# Reading the interface between a minibinder and a response regulatory domain

The starting design is a 63-residue minibinder that lays two helices against a response regulatory domain-containing protein, possibly represented here by a single domain. Every structure and outcome below is computed rather than measured.

Target sequence: MDHVDHVMIVDDDREIRALAGNFLKKNGLAVTLAADGRQMRSLLESLSVDLIVLDIMMPGDDGLVLCRELRSGKPRRIPLLLLTARSDDMDRVIGLEMGADDYLVKPFSVIELLARLQALVRREPAGTTRLS

Starting binder: DDDDDDEVVREFAQALLARVRRRIAAARRRGGDGDDVDDEIRRIISKAVSMYFAFLRILRRRQ

The two are predicted to dock like this:
Amino acid sequence: MDHVDHVMIVDDDREIRALAGNFLKKNGLAVTLAADGRQMRSLLESLSVDLIVLDIMMPGDDGLVLCRELRSGKPRRIPLLLLTARSDDMDRVIGLEMGADDYLVKPFSVIELLARLQALVRREPAGTTRLS
Amino acid sequence: DDDDDDEVVREFAQALLARVRRRIAAARRRGGDGDDVDDEIRRIISKAVSMYFAFLRILRRRQ
Repeated sequence: MDHVDHVMIVDDDREIRALAGNFLKKNGLAVTLAADGRQMRSLLESLSVDLIVLDIMMPGDDGLVLCRELRSGKPRRIPLLLLTARSDDMDRVIGLEMGADDYLVKPFSVIELLARLQALVRREPAGTTRLS
Repeated sequence: DDDDDDEVVREFAQALLARVRRRIAAARRRGGDGDDVDDEIRRIISKAVSMYFAFLRILRRRQ
């Protein structure tokens, strides 16, 4: 069952969080935004979501602790996508051991990061868009 | 269909890139220690790239 209708994004970066949320809403998804773990916990008391995107690099909150909390005591797992800092193999292992369903490893250098973002923009759509 | 998702992904990536470029320029104008500016820029780009891939995975799961 991979259908996702309602996404929660937990990230302390207001501009990136809002941008992602707006685009997801334009594309038919319900979106709930949380700036930190406290807001996440409060919102989850009254809301049901299909996927949580969790930035473990947030100041003041240990994202791996939050991941463990989301997994403990619950009869139903909410799919969890972790956004992690520049990769240590340990962060990846810990995230998977705590039940994260997927995670993203950030690239290493400013030049490489810019190149990756620019390449993502230039990835060919299904063959035709740049020709019109 | 996949063609519609490709256009949505491209629009999001373009908006992200535009936002990242503006924030990098602003960080450089504020100045300070070169290491601090580099760290801020790395953080900005890392969040954008991570959110881009999260966006891709969300769209894939929508279908």

On binder helix 1, F12, A15 and L16 cover a hydrophobic patch around target L19 and F23, while R19 and R23 pair with nearby acids. On helix 2, binder K47 forms salt bridges with target D11, D12 and D55, and binder M51, F55 and I58 rest on mostly nonpolar surface. Each variant is compared with the reference, the best design so far.

## 1. E11→M/L17→F/R62→K

Predicted binding verdict for E11→M/L17→F/R62→K: much worsened. In the reference, binder E11 lies against target F23, binder L17 meets target Q118 and V121, and binder R62 hydrogen-bonds to the backbone of target N27. The variant cannot be placed reliably, so its contacts offer no explanation.

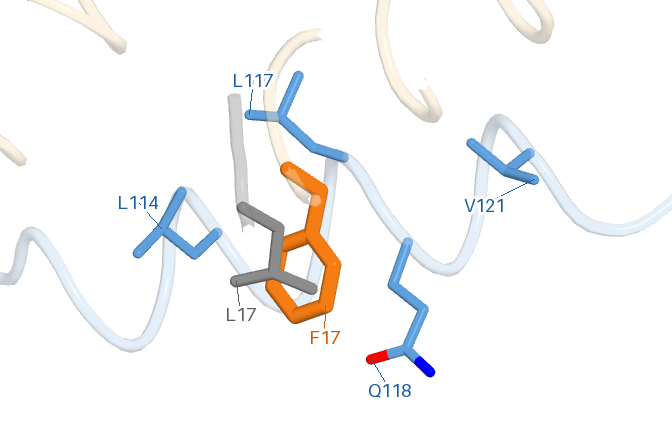
Binder L17→F near target L114, L117, Q118 and V121, with the old side chain gray, the new one orange and target residues blue. These views use one predicted model apiece and draw its polar contacts as dashes; the text goes by what most predictions agree on, which may be fewer bonds.

## 2. A13→E/S46→R/R62→K

With A13→E/S46→R/R62→K in place, predicted binding is weaker than for the reference. Binder A13 and S46 only graze the target, at V121 and at P107 and L113 respectively. Larger, charged replacements may suit those nonpolar neighbors poorly, but the new pose is uncertain, and R62→K could also contribute.

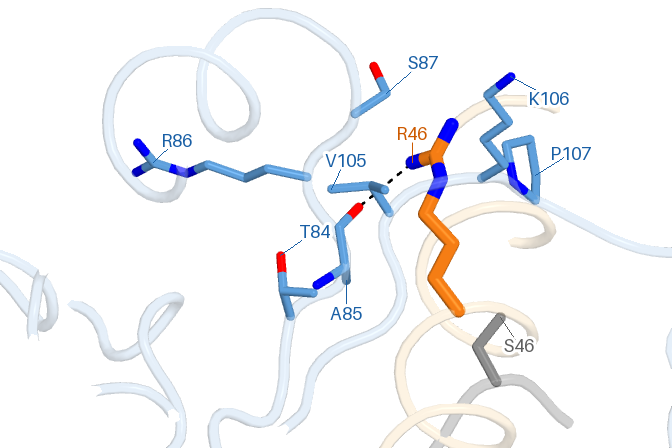
Binder S46→R with target T84 to S87 and V105 to P107.

## 3. F12→W/K47→E/F53→M

The F12→W/K47→E/F53→M variant is predicted to lose much of its affinity. Binder F12 normally fits against target L19, A20 and F23, while binder F53 just brushes target L104. K47→E reverses the charge facing the target's aspartate cluster, so repulsion is plausible. With several mutations and no dependable pose, that remains an inference.

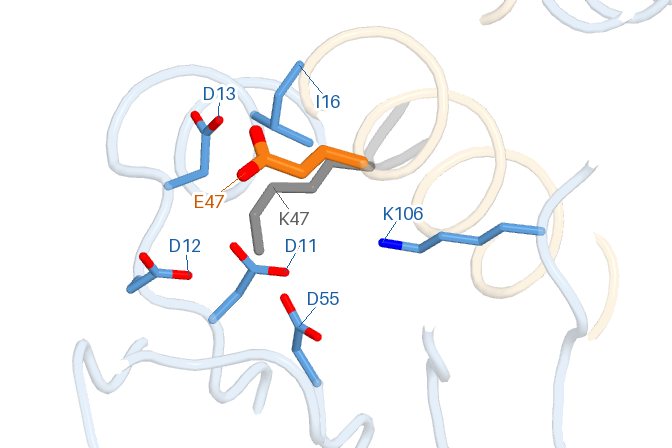
Binder K47→E, overlaid on the reference pose, near target D11, D12, D13 and D55.

## 4. L17→D/I45→M/R57→A

Predicted binding verdict for L17→D/I45→M/R57→A: worsened. Alanine cannot keep binder R57's salt bridge to target D102, and aspartate puts charge where binder L17 meets target V121. Binder I45, against target L113 and L114, changes shape too. No trustworthy pose emerges to distinguish these possible causes.

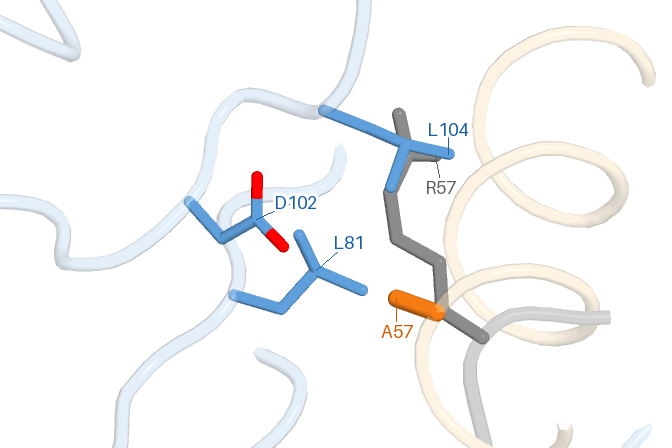
Binder R57→A with target L81, D102 and L104.

## 5. S50→N

With S50→N in place, modelled binding is stronger, and this variant becomes the reference. Binder N50 keeps serine's contact with target L83 and adds a hydrogen bond to the backbone of target T84. The longer amide probably reaches a partner that serine cannot. The pose also shifts, and binder Y52 leaves target L120.

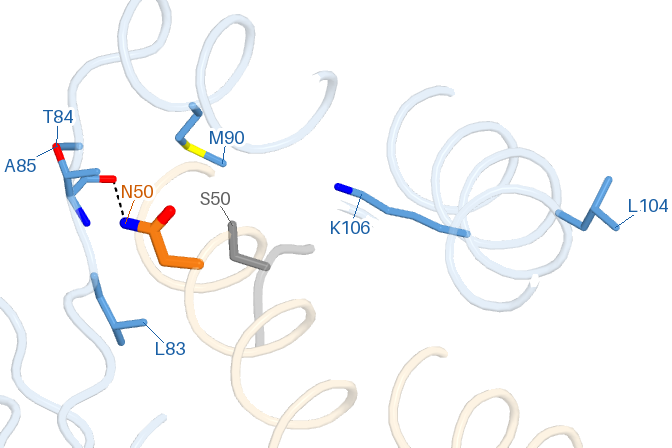
Binder S50→N with target L83, T84 and A85.

## 6. K47→Q/I58→V/R60→W

The K47→Q/I58→V/R60→W variant suffers a large loss of predicted affinity. Its placement is unresolved, but neutral glutamine cannot reproduce binder K47's salt bridges. Valine also offers less bulk where binder I58 fits among target V7, L24, L51 and V53. Either could matter, as could replacing binder R60, which only skims target D102.

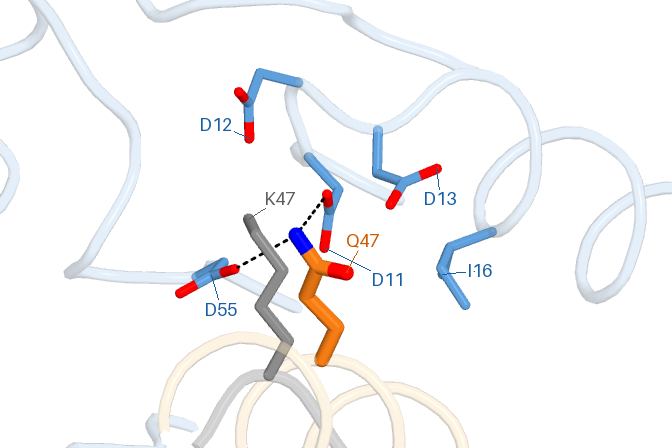
Binder K47→Q with target D11, D12, D13 and D55.

## 7. R62→F

Predicted binding verdict for R62→F: improved, and the mutation is carried forward. Binder R62 touches target L29 and hydrogen-bonds to the backbone of target N27. Phenylalanine gives up that bond and settles among target D5, V7, L29, D50 and L51, suggesting that broad ring packing is worth more here. As the pose shifts, binder I45 and V49 gain contact with target L113, while binder I58 loses target L51.

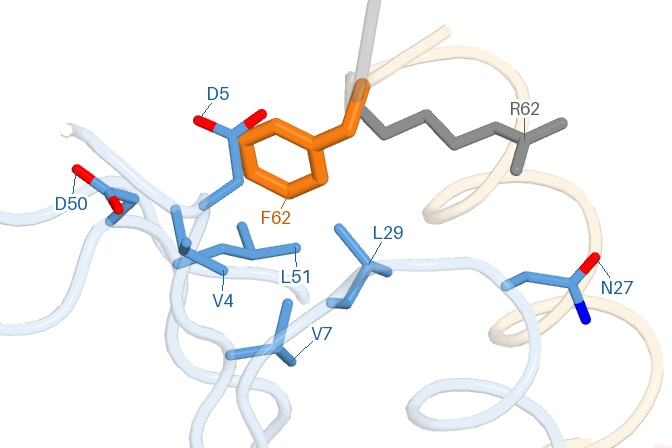
Binder R62→F with target D5, V7, N27, L29, D50 and L51.

## 8. E11→F/Q14→E/L16→M

With E11→F/Q14→E/L16→M in place, computed binding is far weaker. In the reference, binder L16 sits against target I16 and L19, binder Q14 meets target V121, and binder E11 hardly reaches target F23. The mutations may unsettle helix 1, but there is no reliable structure to show how.

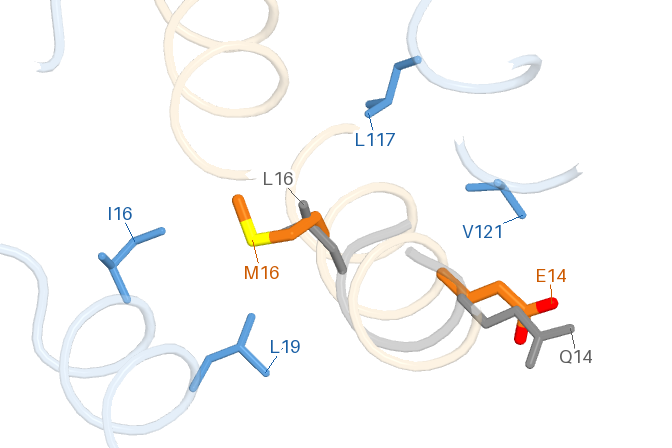
Binder L16→M and Q14→E with target I16, L19, L117 and V121.

## 9. F12→L

The F12→L variant loses predicted affinity sharply. Binder F12 spans target L19, A20 and F23, whereas leucine retains only F23. Binder K47 also loses its salt bridge to target D12, and new salt bridges elsewhere do not compensate. This single mutation suggests that hydrophobicity alone is insufficient and that phenylalanine's size and flat shape matter.

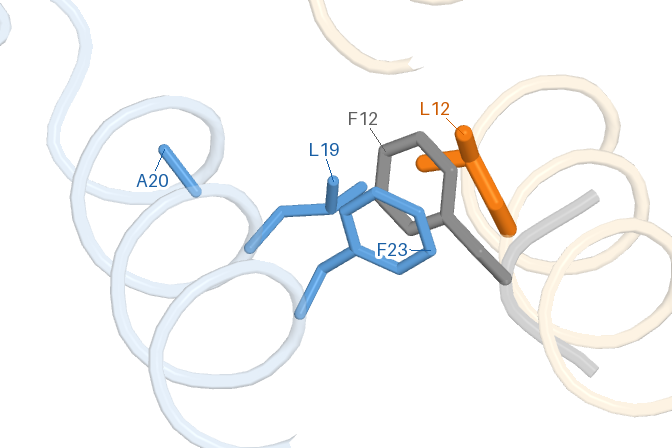
Binder F12→L with target L19, A20 and F23.

## 10. Q14→D/R19→L/G34→E

Predicted binding verdict for Q14→D/R19→L/G34→E: improved, so all three enter the reference. Binder R19 has only a marginal contact with target E15 by now, while leucine lies against target E15 and L19. Binder position 14 trades target V121 for a light touch on target R116, and position 34 has no lasting contact either way. Better packing by the leucine is a plausible cause, though it is not tested alone.

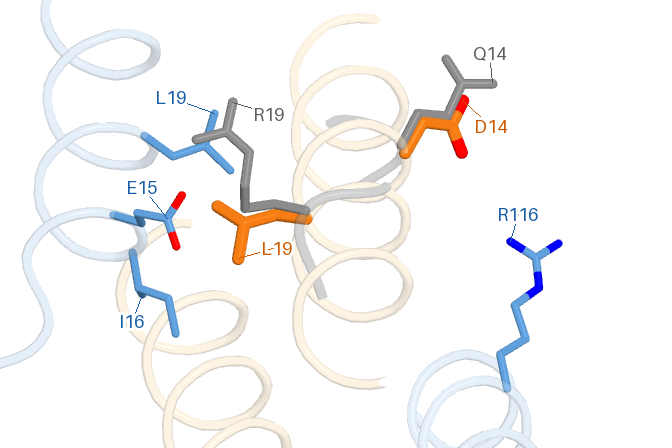
Binder R19→L and Q14→D, with the old binder overlaid on the new pose, near target E15, I16, L19 and R116.

## 11. V20→Y/R23→F/R43→H

With V20→Y/R23→F/R43→H in place, binding is expected to be far weaker. Phenylalanine cannot form binder R23's salt bridges to target D13 and E15, and histidine is a poor substitute in binder R43's pairing with target D12. Tyrosine might also crowd target L117, where binder V20 rests. These are inferences, since the variant finds no convincing pose.

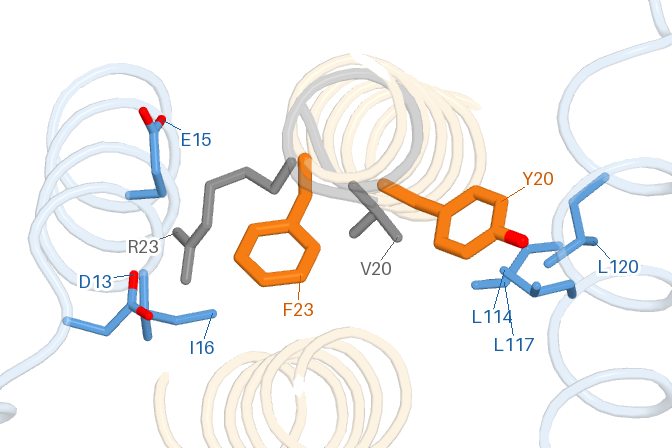
Binder R23→F and V20→Y with target D13, E15, L117 and L120.

## 12. E34→D/R43→M/R57→Y

The E34→D/R43→M/R57→Y variant roughly keeps its predicted affinity, and the reference stands. Binder position 43 loses its bonds to target D12 and M57, while position 34 stays out of contact. Binder Y57 replaces a salt bridge to target D102 with packing against target L51, L81 and D102. That packing may offset the lost polar bonds, or those bonds may contribute little.

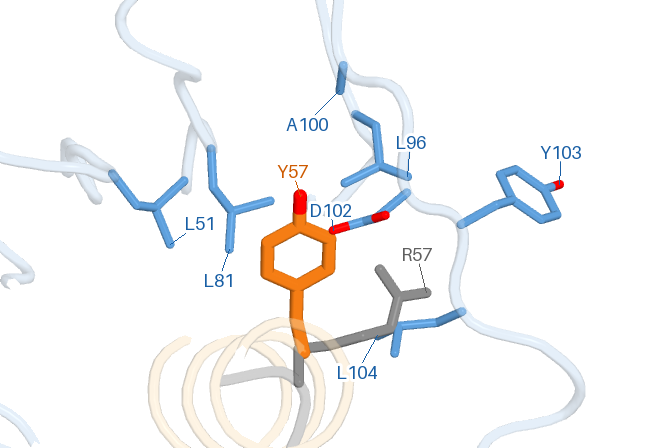
Binder R57→Y with target L51, L81 and D102.

## 13. I45→V/N50→S/R57→F

Predicted binding verdict for I45→V/N50→S/R57→F: steady, with nothing carried forward. Binder S50 loses the hydrogen bond to target T84, and binder V45 keeps target L117 but releases V121. Binder F57 exchanges the salt bridge for target L51, L81 and M98. Since asparagine helps on its own in variant 5, the ring may be compensating for its removal.

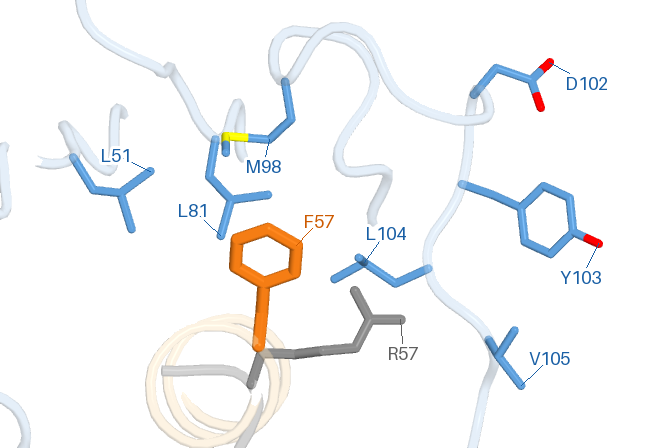
Binder R57→F with target L51, L81, M98 and D102.

## 14. L19→Y/V49→A/F62→I

With L19→Y/V49→A/F62→I in place, modelled binding is far weaker. Binder I62 retains only target L29 from phenylalanine's broad footprint, and binder A49 largely loses valine's hold on target L114. Binder Y19 gains a hydrogen bond to target D13, but the pose shifts and binder R23 parts from target E15. Lost packing probably contributes, although the tyrosine may also be disruptive.

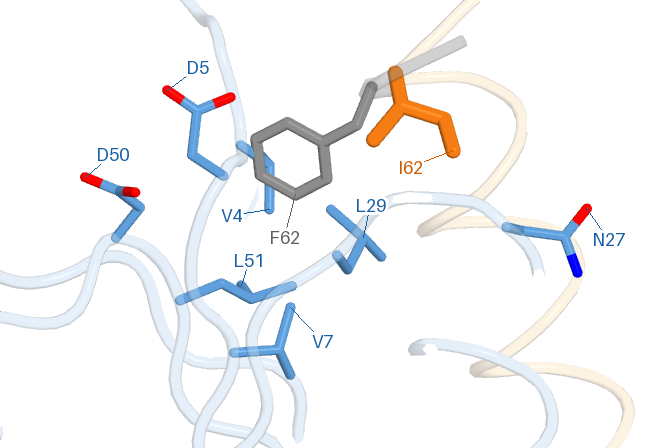
Binder F62→I with target D5, V7, L29, D50 and L51.

## 15. R42→E

The R42→E variant keeps about the same predicted affinity, leaving the reference unchanged. Neither side chain at binder position 42 makes a persistent target contact, which probably explains why even a charge reversal is tolerated.

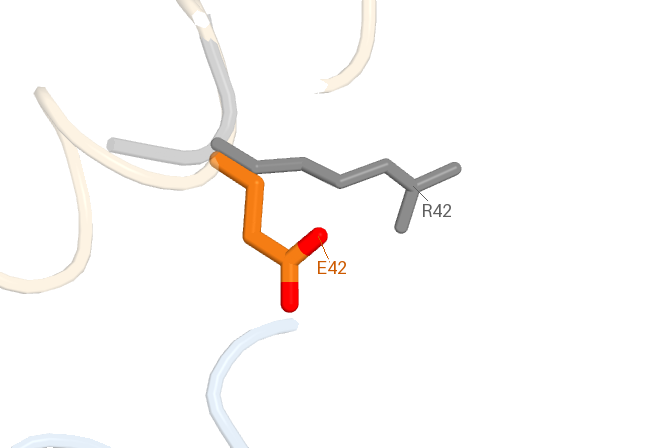
Binder R42→E, with no target residue near enough to draw.

## 16. I44→A/A48→V/Y52→Q

Predicted binding verdict for I44→A/A48→V/Y52→Q: steady, and the variant is not adopted. Binder position 44 loses a faint contact with target I16, while the larger binder V48 now leans on that residue. Binder Q52 preserves tyrosine's contacts with target V110 and L113. Packing appears to be redistributed with little net effect.

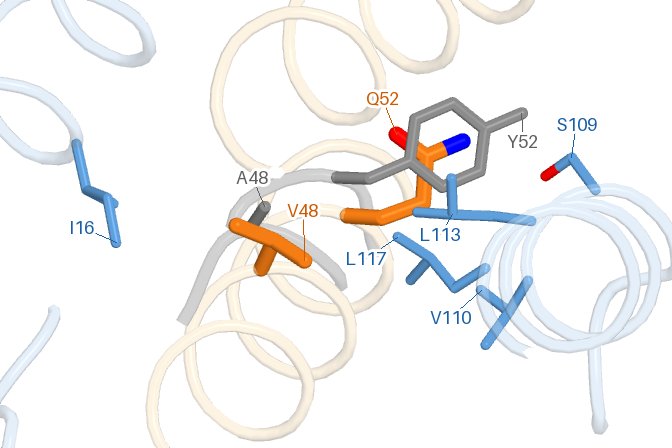
Binder Y52→Q and A48→V with target I16, S109, V110 and L113.

## 17. L17→V/R42→E/F53→T

With L17→V/R42→E/F53→T in place, predicted binding is stronger, making this the reference. Binder V17 keeps target R116 and L117 but drops L113, and binder T53 gives up most of phenylalanine's contact with target L104 and V110. R42→E is neutral alone, so the mutated residues' contacts do not explain the gain. The helices may seat better, since binder L19 and I44 now engage target I16, and binder Y52 reaches target S109.

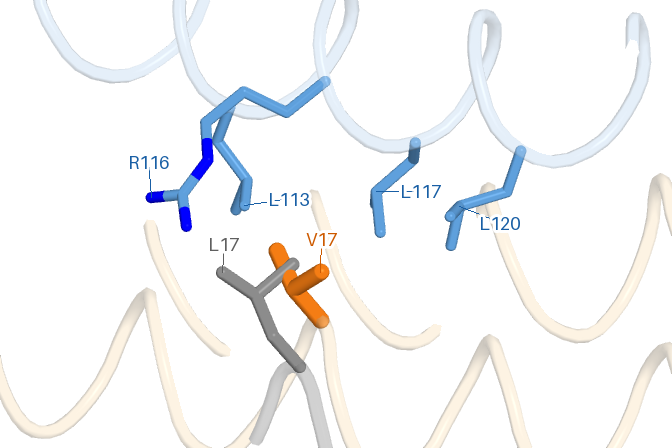
Binder L17→V with target L113, R116, L117 and L120.

## The resulting design

The best design overall carries Q14→D/L17→V/R19→L/G34→E/R42→E/S50→N/F53→T/R62→F. It has a confidently modelled interface and is predicted to bind far better than the start.

Final binder: DDDDDDEVVREFADALVALVRRRIAAARRRGGDEDDVDDEIERIISKAVNMYTAFLRILRRFQ

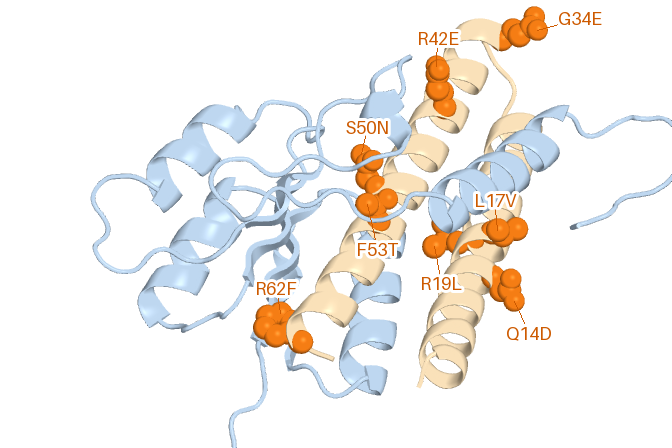
The whole final complex, with the target pale blue, the binder pale orange and side chains that differ from the start as orange spheres.

## What this target wants from a binder

The clearest preferences come from single mutations. The predictions favor phenylalanine at binder position 12, across target L19, A20 and F23, and at position 62, against target V7, L29 and L51. They also favor asparagine at binder position 50, within hydrogen-bonding reach of the target T84 backbone.

Combined mutations give less direct support for positive charge at binder K47, facing target D11, D12 and D55, and at binder R23, facing target D13 and E15. Aliphatic side chains likewise appear to suit binder L16, L19, V20, V49 and I58. Binder position 57 seems to accept arginine or an aromatic ring, and positions 17 and 53 tolerate the smaller valine and threonine. Binder positions 34 and 42 lie outside the final interface and accept acids.

The predictions argue against replacing binder F12 with leucine and, less directly, F62 with isoleucine. They also favor leaving the charges at binder 23 and 47 intact, since every variant that removes or reverses either is predicted to bind far worse.